Side-chain swaps in a minibinder against an Actinomadura transcriptional regulator

The target was a transcriptional regulator from Actinomadura, or possibly one domain of it: MNLDPVIHTPARLQIVSLLATATEAEFAFVRDSLDMSDSVVSKHAGALEKAGYIEIRKGYVGKRPRTWFKLTKEGRRAFDEYVTNLQQIVGRPLTDTARTDR

The starting design was a 79-residue minibinder: SEEEEEDFRLFIEKMDALIERLEEILERLEAAEDPDEEVRERIEILRELIEMLKKIRERIRRLPGRPEGVKVEAEEEED

Predicted complex (target, then binder):
Amino acid sequence: MNLDPVIHTPARLQIVSLLATATEAEFAFVRDSLDMSDSVVSKHAGALEKAGYIEIRKGYVGKRPRTWFKLTKEGRRAFDEYVTNLQQIVGRPLTDTARTDR
Amino acid sequence: SEEEEEDFRLFIEKMDALIERLEEILERLEAAEDPDEEVRERIEILRELIEMLKKIRERIRRLPGRPEGVKVEAEEEED
């Protein structure tokens, strides 16, 4: 079982998890929701983009620059696989699925 | 606008669904009788992630006005 090392980082896992519930999210929304600094968001978003897991769109609304993040199809697939792999333990598949709790 | 309110509502619903999924996985891992370091680490990862998602949900609900800057499309037919 391997956990994607790009996603398996506290800040990036938080960013990807938030983006997994959205179609697109603005930089400020991500920053404020996760209580991160601009530099922390920028650094980790850059790493996610370099891995191909997010798309970064930049534009302007009036005079104000705006940055948007979107999980790519590859990023969404990688996150879904990451979550699935959390259940799988080496030498110990999902055996507890058959427990009494249904 | 009304579309933005719908997007936030859908965003929260998808966040709730994700939290539920993670809690199910956590419950299974916590039921393990003889957890090794790998299982313990994953339990910690899940606990932290679930706690963080719940805090984000509460923070979004408590923001003055509705925060802008997120879009969520209606669920498509995908499994």

All structures and outcomes here were computed, and none was tested by experiment.

The binder's first helix set F11, K14 and M15 against target T21, then ran past target F79, V83, Q87 and I89. On its second helix, R42 and L46 met target L86, L49 met target L13 and S17, and I56 met target S33. In the closing loop, G69, K71 and E73 made backbone hydrogen bonds with target E26, E24 and T23. This design was the first lead, and each variant was built from and compared with the current lead.

1. F8W, I25T and I56V together were predicted to be harmless, and the lead stayed. In helix 1, the smaller threonine kept target Q87 but lost V83 and L86. V56 still rested on target S33, and neither ring at position 8 made lasting contact.

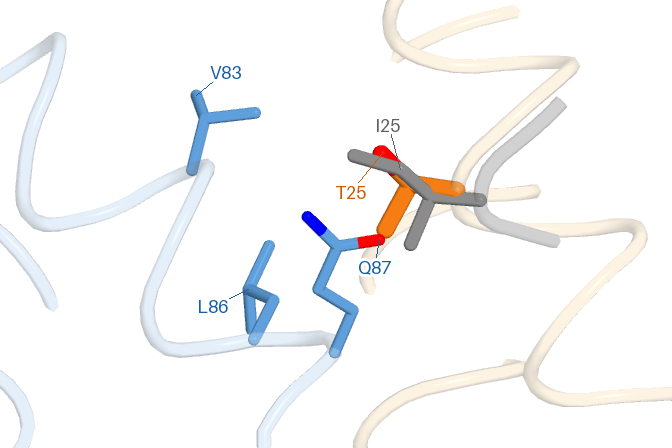
I25T beside target V83, L86 and Q87, with the old side chain gray, the new one orange and target residues blue. These views use one predicted model apiece and draw its polar contacts as dashes; some don't hold up in repeat predictions, and the text doesn't count them.

2. I25N, A31H and I56Y ranked lower. N25 traded packing on target V83 and L86 for a hydrogen bond to the V83 backbone, while Y56 added target L18 and F29. H31 stayed clear. Polarity at 25 or bulk at 56 may have outweighed the added contacts.

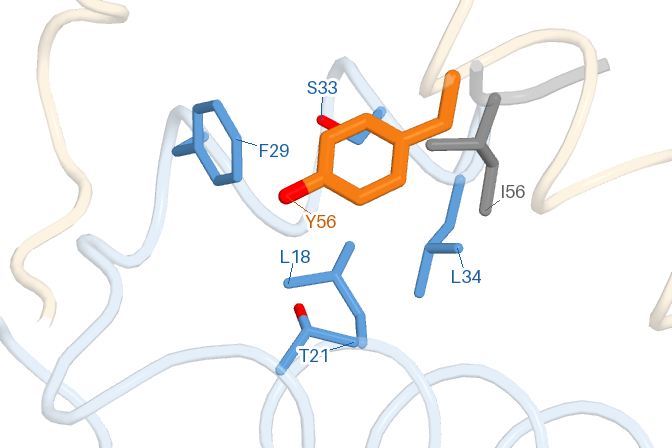
I56Y with target L18, T21, F29, S33 and L34.

3. F11Y, I45Q and R59Q were predicted to diminish binding sharply, leaving no reliable model of the complex. F11 had nestled against target T21, A22 and F29, and I45 had grazed target H8, L13 and Y82. Polar groups may suit these partly greasy sites poorly.

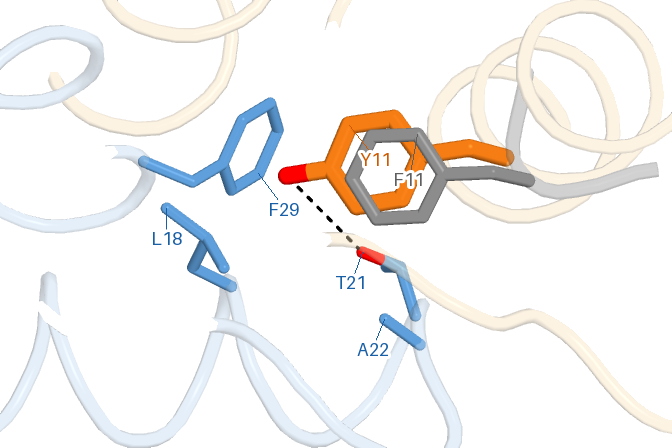
F11Y with target L18, T21, A22 and F29.

4. R28Y, E38Q and L46F were predicted to be harmful. Y28 gave up arginine's hydrogen bond to target Q87, and Q38 remained peripheral. F46 still met target L86, but binder I25 no longer did, perhaps because the larger ring altered the local fit.

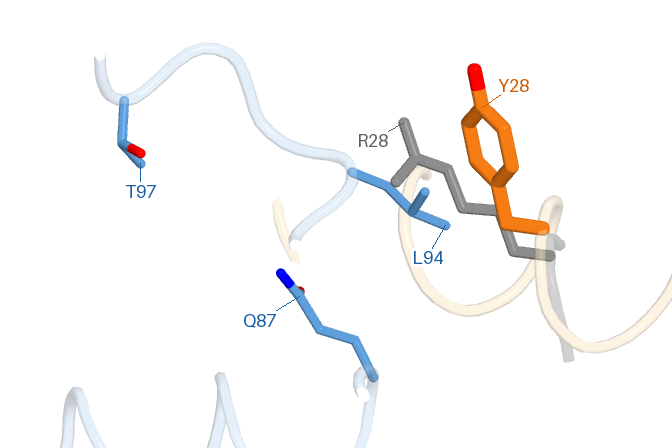
R28Y with target Q87, L94 and T97.

5. With L49W, L53F, R59A and V72I, the design ranked far lower and could not be placed with confidence. L49 and, more lightly, L53 had faced target S17, so two aromatic rings may have crowded helix 2 against the target helix.

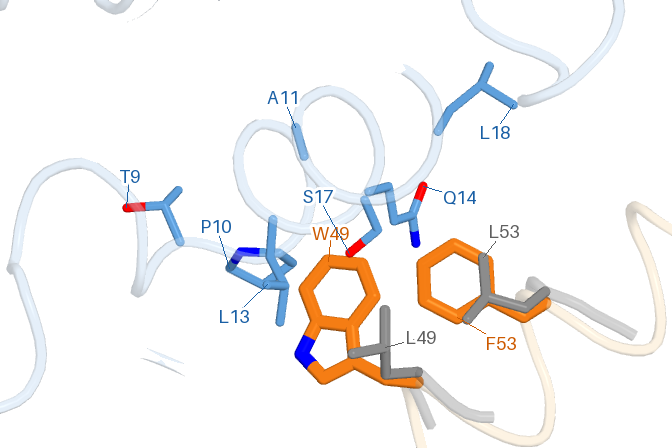
L49W and L53F overlaid on the earlier pose, near target L13, Q14 and S17.

6. M15V, R59K and K71Q left the ranking about level and were not kept. V15 still touched target T21, while K59 lost arginine's hydrogen bond to the target D32 backbone. Q71 preserved the bonds to target T23 and E24, which involve only backbone atoms.

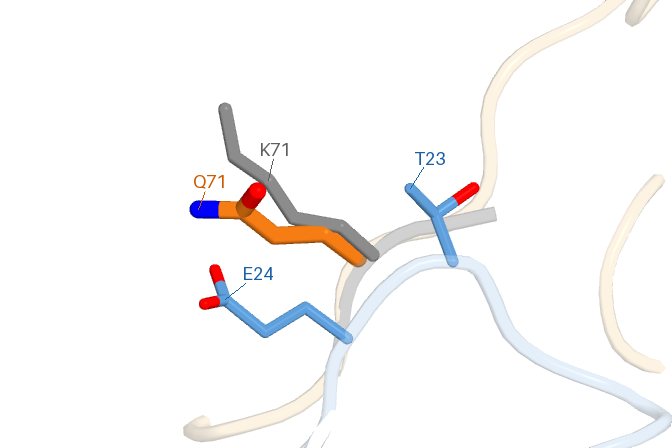
K71Q with target T23 and E24.

7. E27G, R59H and K71Q were predicted to be harmless, leaving the lead unchanged. Position 27 lay outside the interface, and Q71 again held its backbone bonds. H59 made no lasting contact, suggesting that the R59 hydrogen bond was dispensable here.

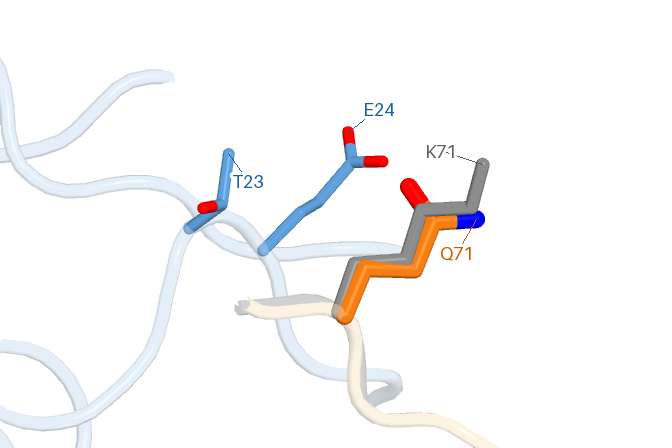
K71Q beside target T23 and E24.

8. K14D, L29F, A31G and R59K were predicted to be very harmful, and the binder's placement became uncertain. K14 had lain on target T21, and L29 on target I89. Aspartate and glycine may have weakened helix 1, or phenylalanine may have been too bulky.

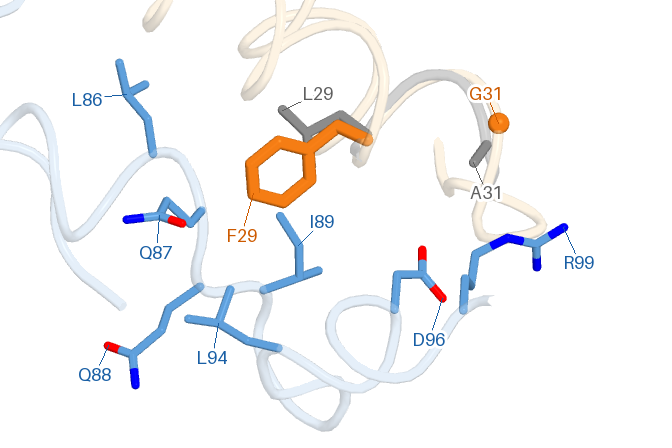
L29F and A31G overlaid on the earlier pose, near target L86, Q87 and I89.

9. The variant with L49K, R59E and E73D ranked far lower, with no dependable binding geometry. Lysine put a charge where leucine had covered target L13 and S17, and glutamate brought an acid toward target D32. Either could be costly.

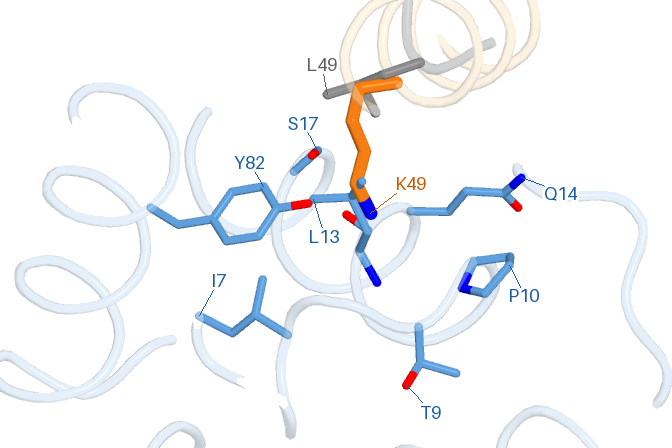
L49K overlaid on the earlier pose, near target L13, Q14 and S17.

10. A31V, L49K and R59K were predicted to diminish binding greatly, again without a trustworthy complex. Position 31 had made no lasting contact and R59K was tolerated in variant 6, so charge at the hydrophobic position 49 was the likeliest cause.

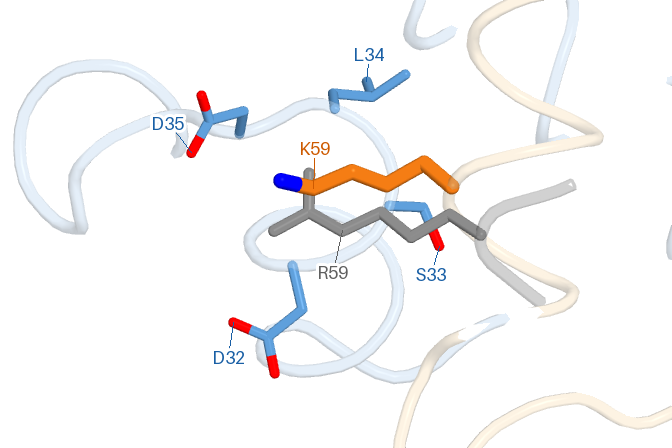
R59K with target D32, S33, L34 and D35.

11. M15V, D34V and E48F were predicted to boost binding, and this variant became the current lead. V15 kept target T21, and loop residue V34 stayed clear. Unlike glutamate, F48 lay against target Q14, while binder I45 gained target L86 and R42 hydrogen-bonded to target N2. The new ring on helix 2 plausibly helped, though it was never tested alone.

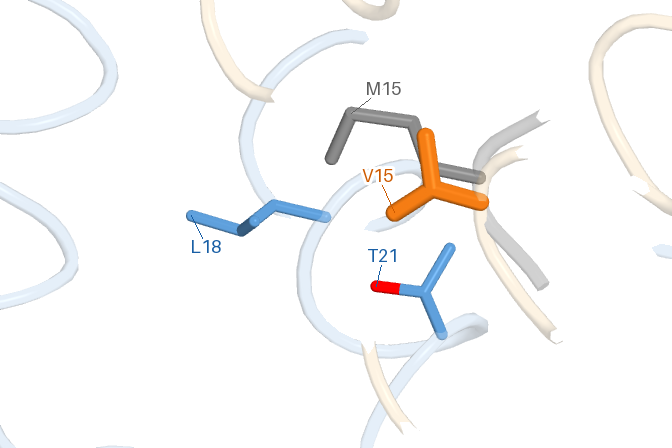
M15V with target L18 and T21.

12. K14Q, L18Y, R21P and G69F ranked far lower and gave no convincing placement. Binder L18 had touched target F79, R21 had formed a salt bridge with target D80, and G69 had paired with the target E26 backbone. Proline probably disrupted helix 1, though either new ring could also have interfered.

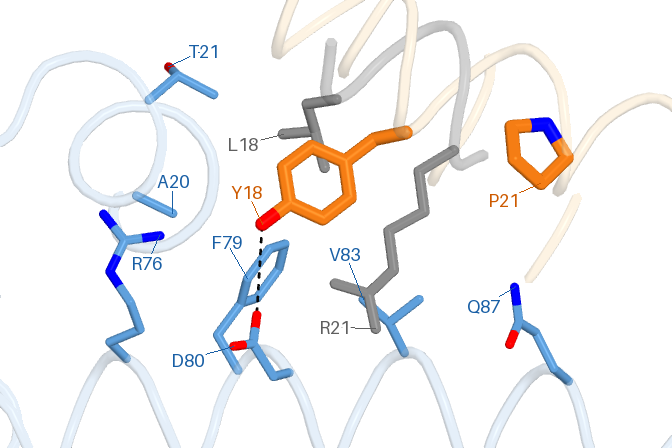
L18Y and R21P with target T21, F79, D80 and V83.

13. D36S, V39T, I60S and E73R were predicted to be helpful and were carried forward. S36 and T39 only brushed target V90, and S60 kept target F29. R73 added packing on target T23, despite the like charge of target K70 nearby. Binder F8, L18 and I45 gained target F29, T21 and Y82, respectively, while R21 lost its polar contacts. Broader packing may explain the gain.

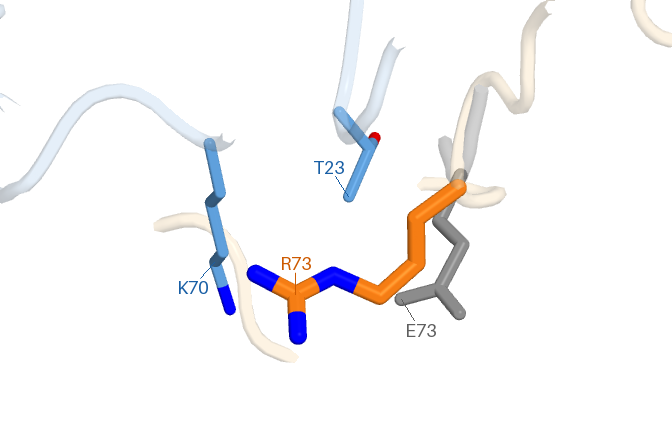
E73R with target T23 and K70.

14. F11L, L29I and V70A were predicted to be very harmful, and no reliable complex emerged. F11 and loop residue V70 had both covered target F29, so shrinking them may have exposed that patch. Binder L29 had met target I89, where the change of shape could also have mattered.

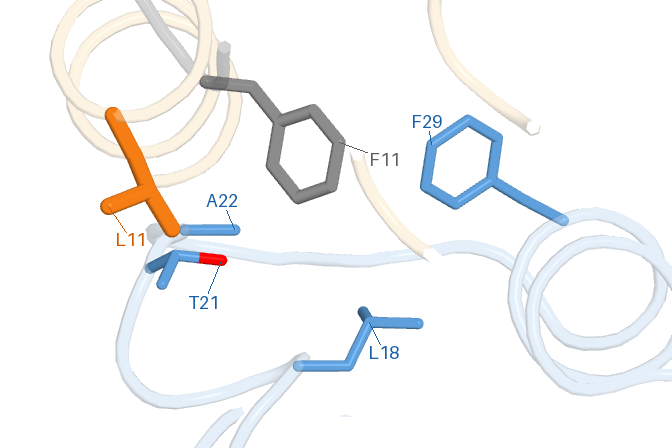
F11L overlaid on the earlier pose, near target L18, T21, A22 and F29.

15. Combining L29M, R42I and F48S was predicted to diminish binding steeply. S48 hydrogen-bonded to target Q14 but gave up the ring's packing on target P10, L13 and Q14. I42 exchanged hydrogen bonds to target N2 and N85 for contact with M1 and L3, and M29 shifted from target I89 to V90. Binder L22 and I45 also lost packing, suggesting a wider loosening.

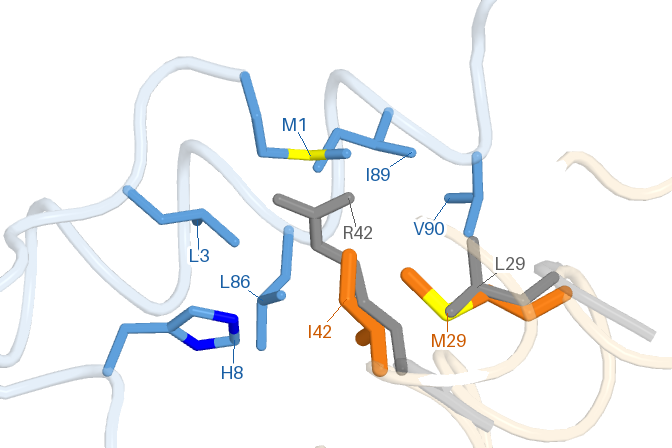
R42I and L29M near target M1, L3, L86, I89 and V90, with the old binder overlaid on the new pose.

16. F11W, R21I, I25L and I45A ranked lower. W11 gained a hydrogen bond to target T21, and L25 kept target Q87. However, I21 lost target V83, and A45 scarcely reached target H8, Y82 and L86. The lost packing probably mattered more.

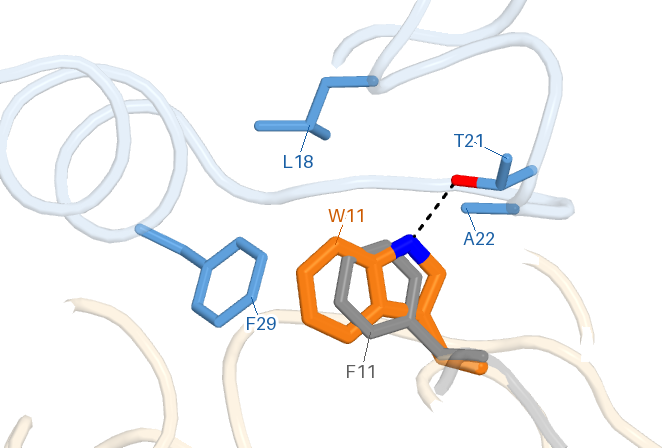
F11W with target L18, T21, A22 and F29.

17. E37D, M52A and D79Q ranked higher, giving a new current lead. In helix 2, A52 touched target Q14 as methionine had. Positions 37 and 79 stayed off the target, and R73 lost its packing on target T23. These contacts did not explain the gain.

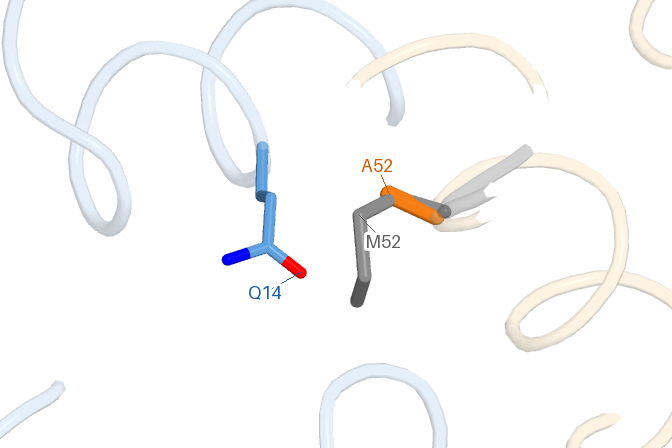
M52A with target Q14.

18. F11L, E38D, L46F and F48L were predicted to diminish binding severely, leaving the pose in doubt. Leucines replaced both the ring on target L18, T21 and F29 and the ring on target P10, L13 and Q14, probably covering less surface. L46F, also present in variant 4, may have contributed.

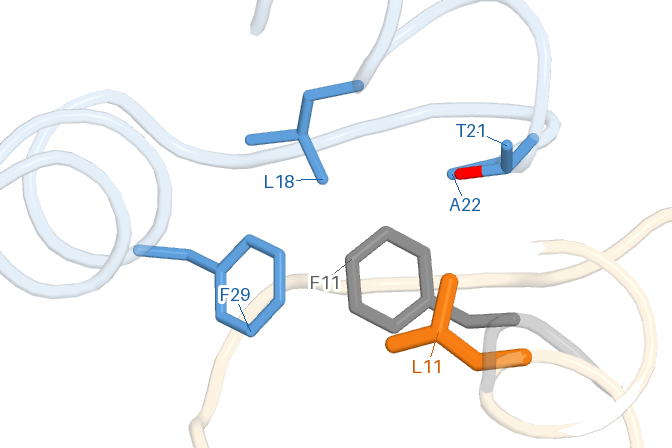
F11L with target L18, T21, A22 and F29.

19. With L18M, R59Y and L63I, the design ranked far lower. M18 kept target F79 but lost T21. Y59 gave up a hydrogen bond to the target S33 backbone and leaned on target F29, which binder S60 and I63 no longer reached. The tyrosine may have displaced them.

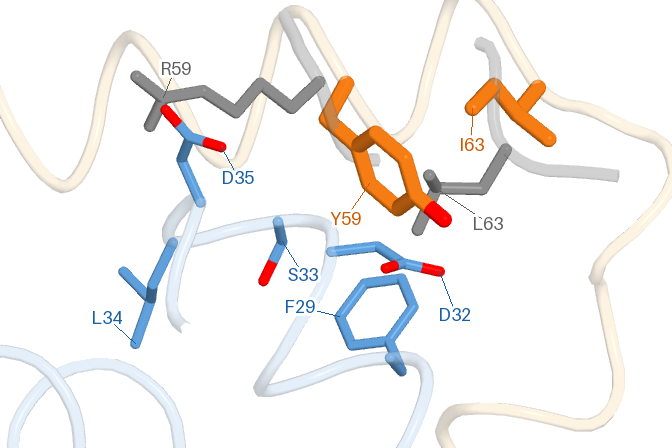
R59Y and L63I with target F29, D32, S33, L34 and D35.

Variant 17 was the best design, ranking far higher than the start with a confidently predicted interface. It carried M15V, D34V, D36S, E37D, V39T, E48F, M52A, I60S, E73R and D79Q: SEEEEEDFRLFIEKVDALIERLEEILERLEAAEVPSDETRERIEILRFLIEALKKIRERSRRLPGRPEGVKVRAEEEEQ

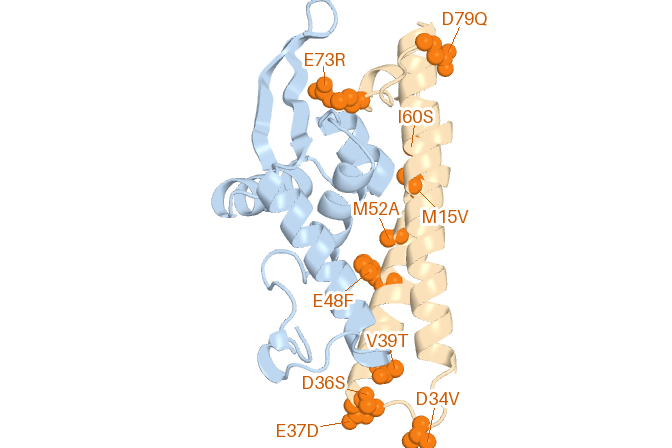
The final complex, with the target pale blue, the binder pale orange and side chains changed from the start as orange spheres.

For this target, the predictions favored broad hydrophobic coverage, although the grouped swaps make each position's role an inference. They favored phenylalanine at binder position 11, over target L18, T21 and F29, and at 48, over target P10, L13 and Q14. Aliphatic side chains suited binder L49 against target L13, and I45 and L46 against target L86, with arginine nearby at 42. Binder L63 and V70 helped cover target F29, while loop positions 69, 71 and 73 bonded through their backbones, with some side-chain freedom at 71 and 73. Small residues sufficed at 52 and 60.

The predictions disfavored variants with charge or bulk at binder position 49, smaller side chains at 11 or 48, a small or polar residue at 45, phenylalanine at 46, tyrosine at 59, or proline within helix 1.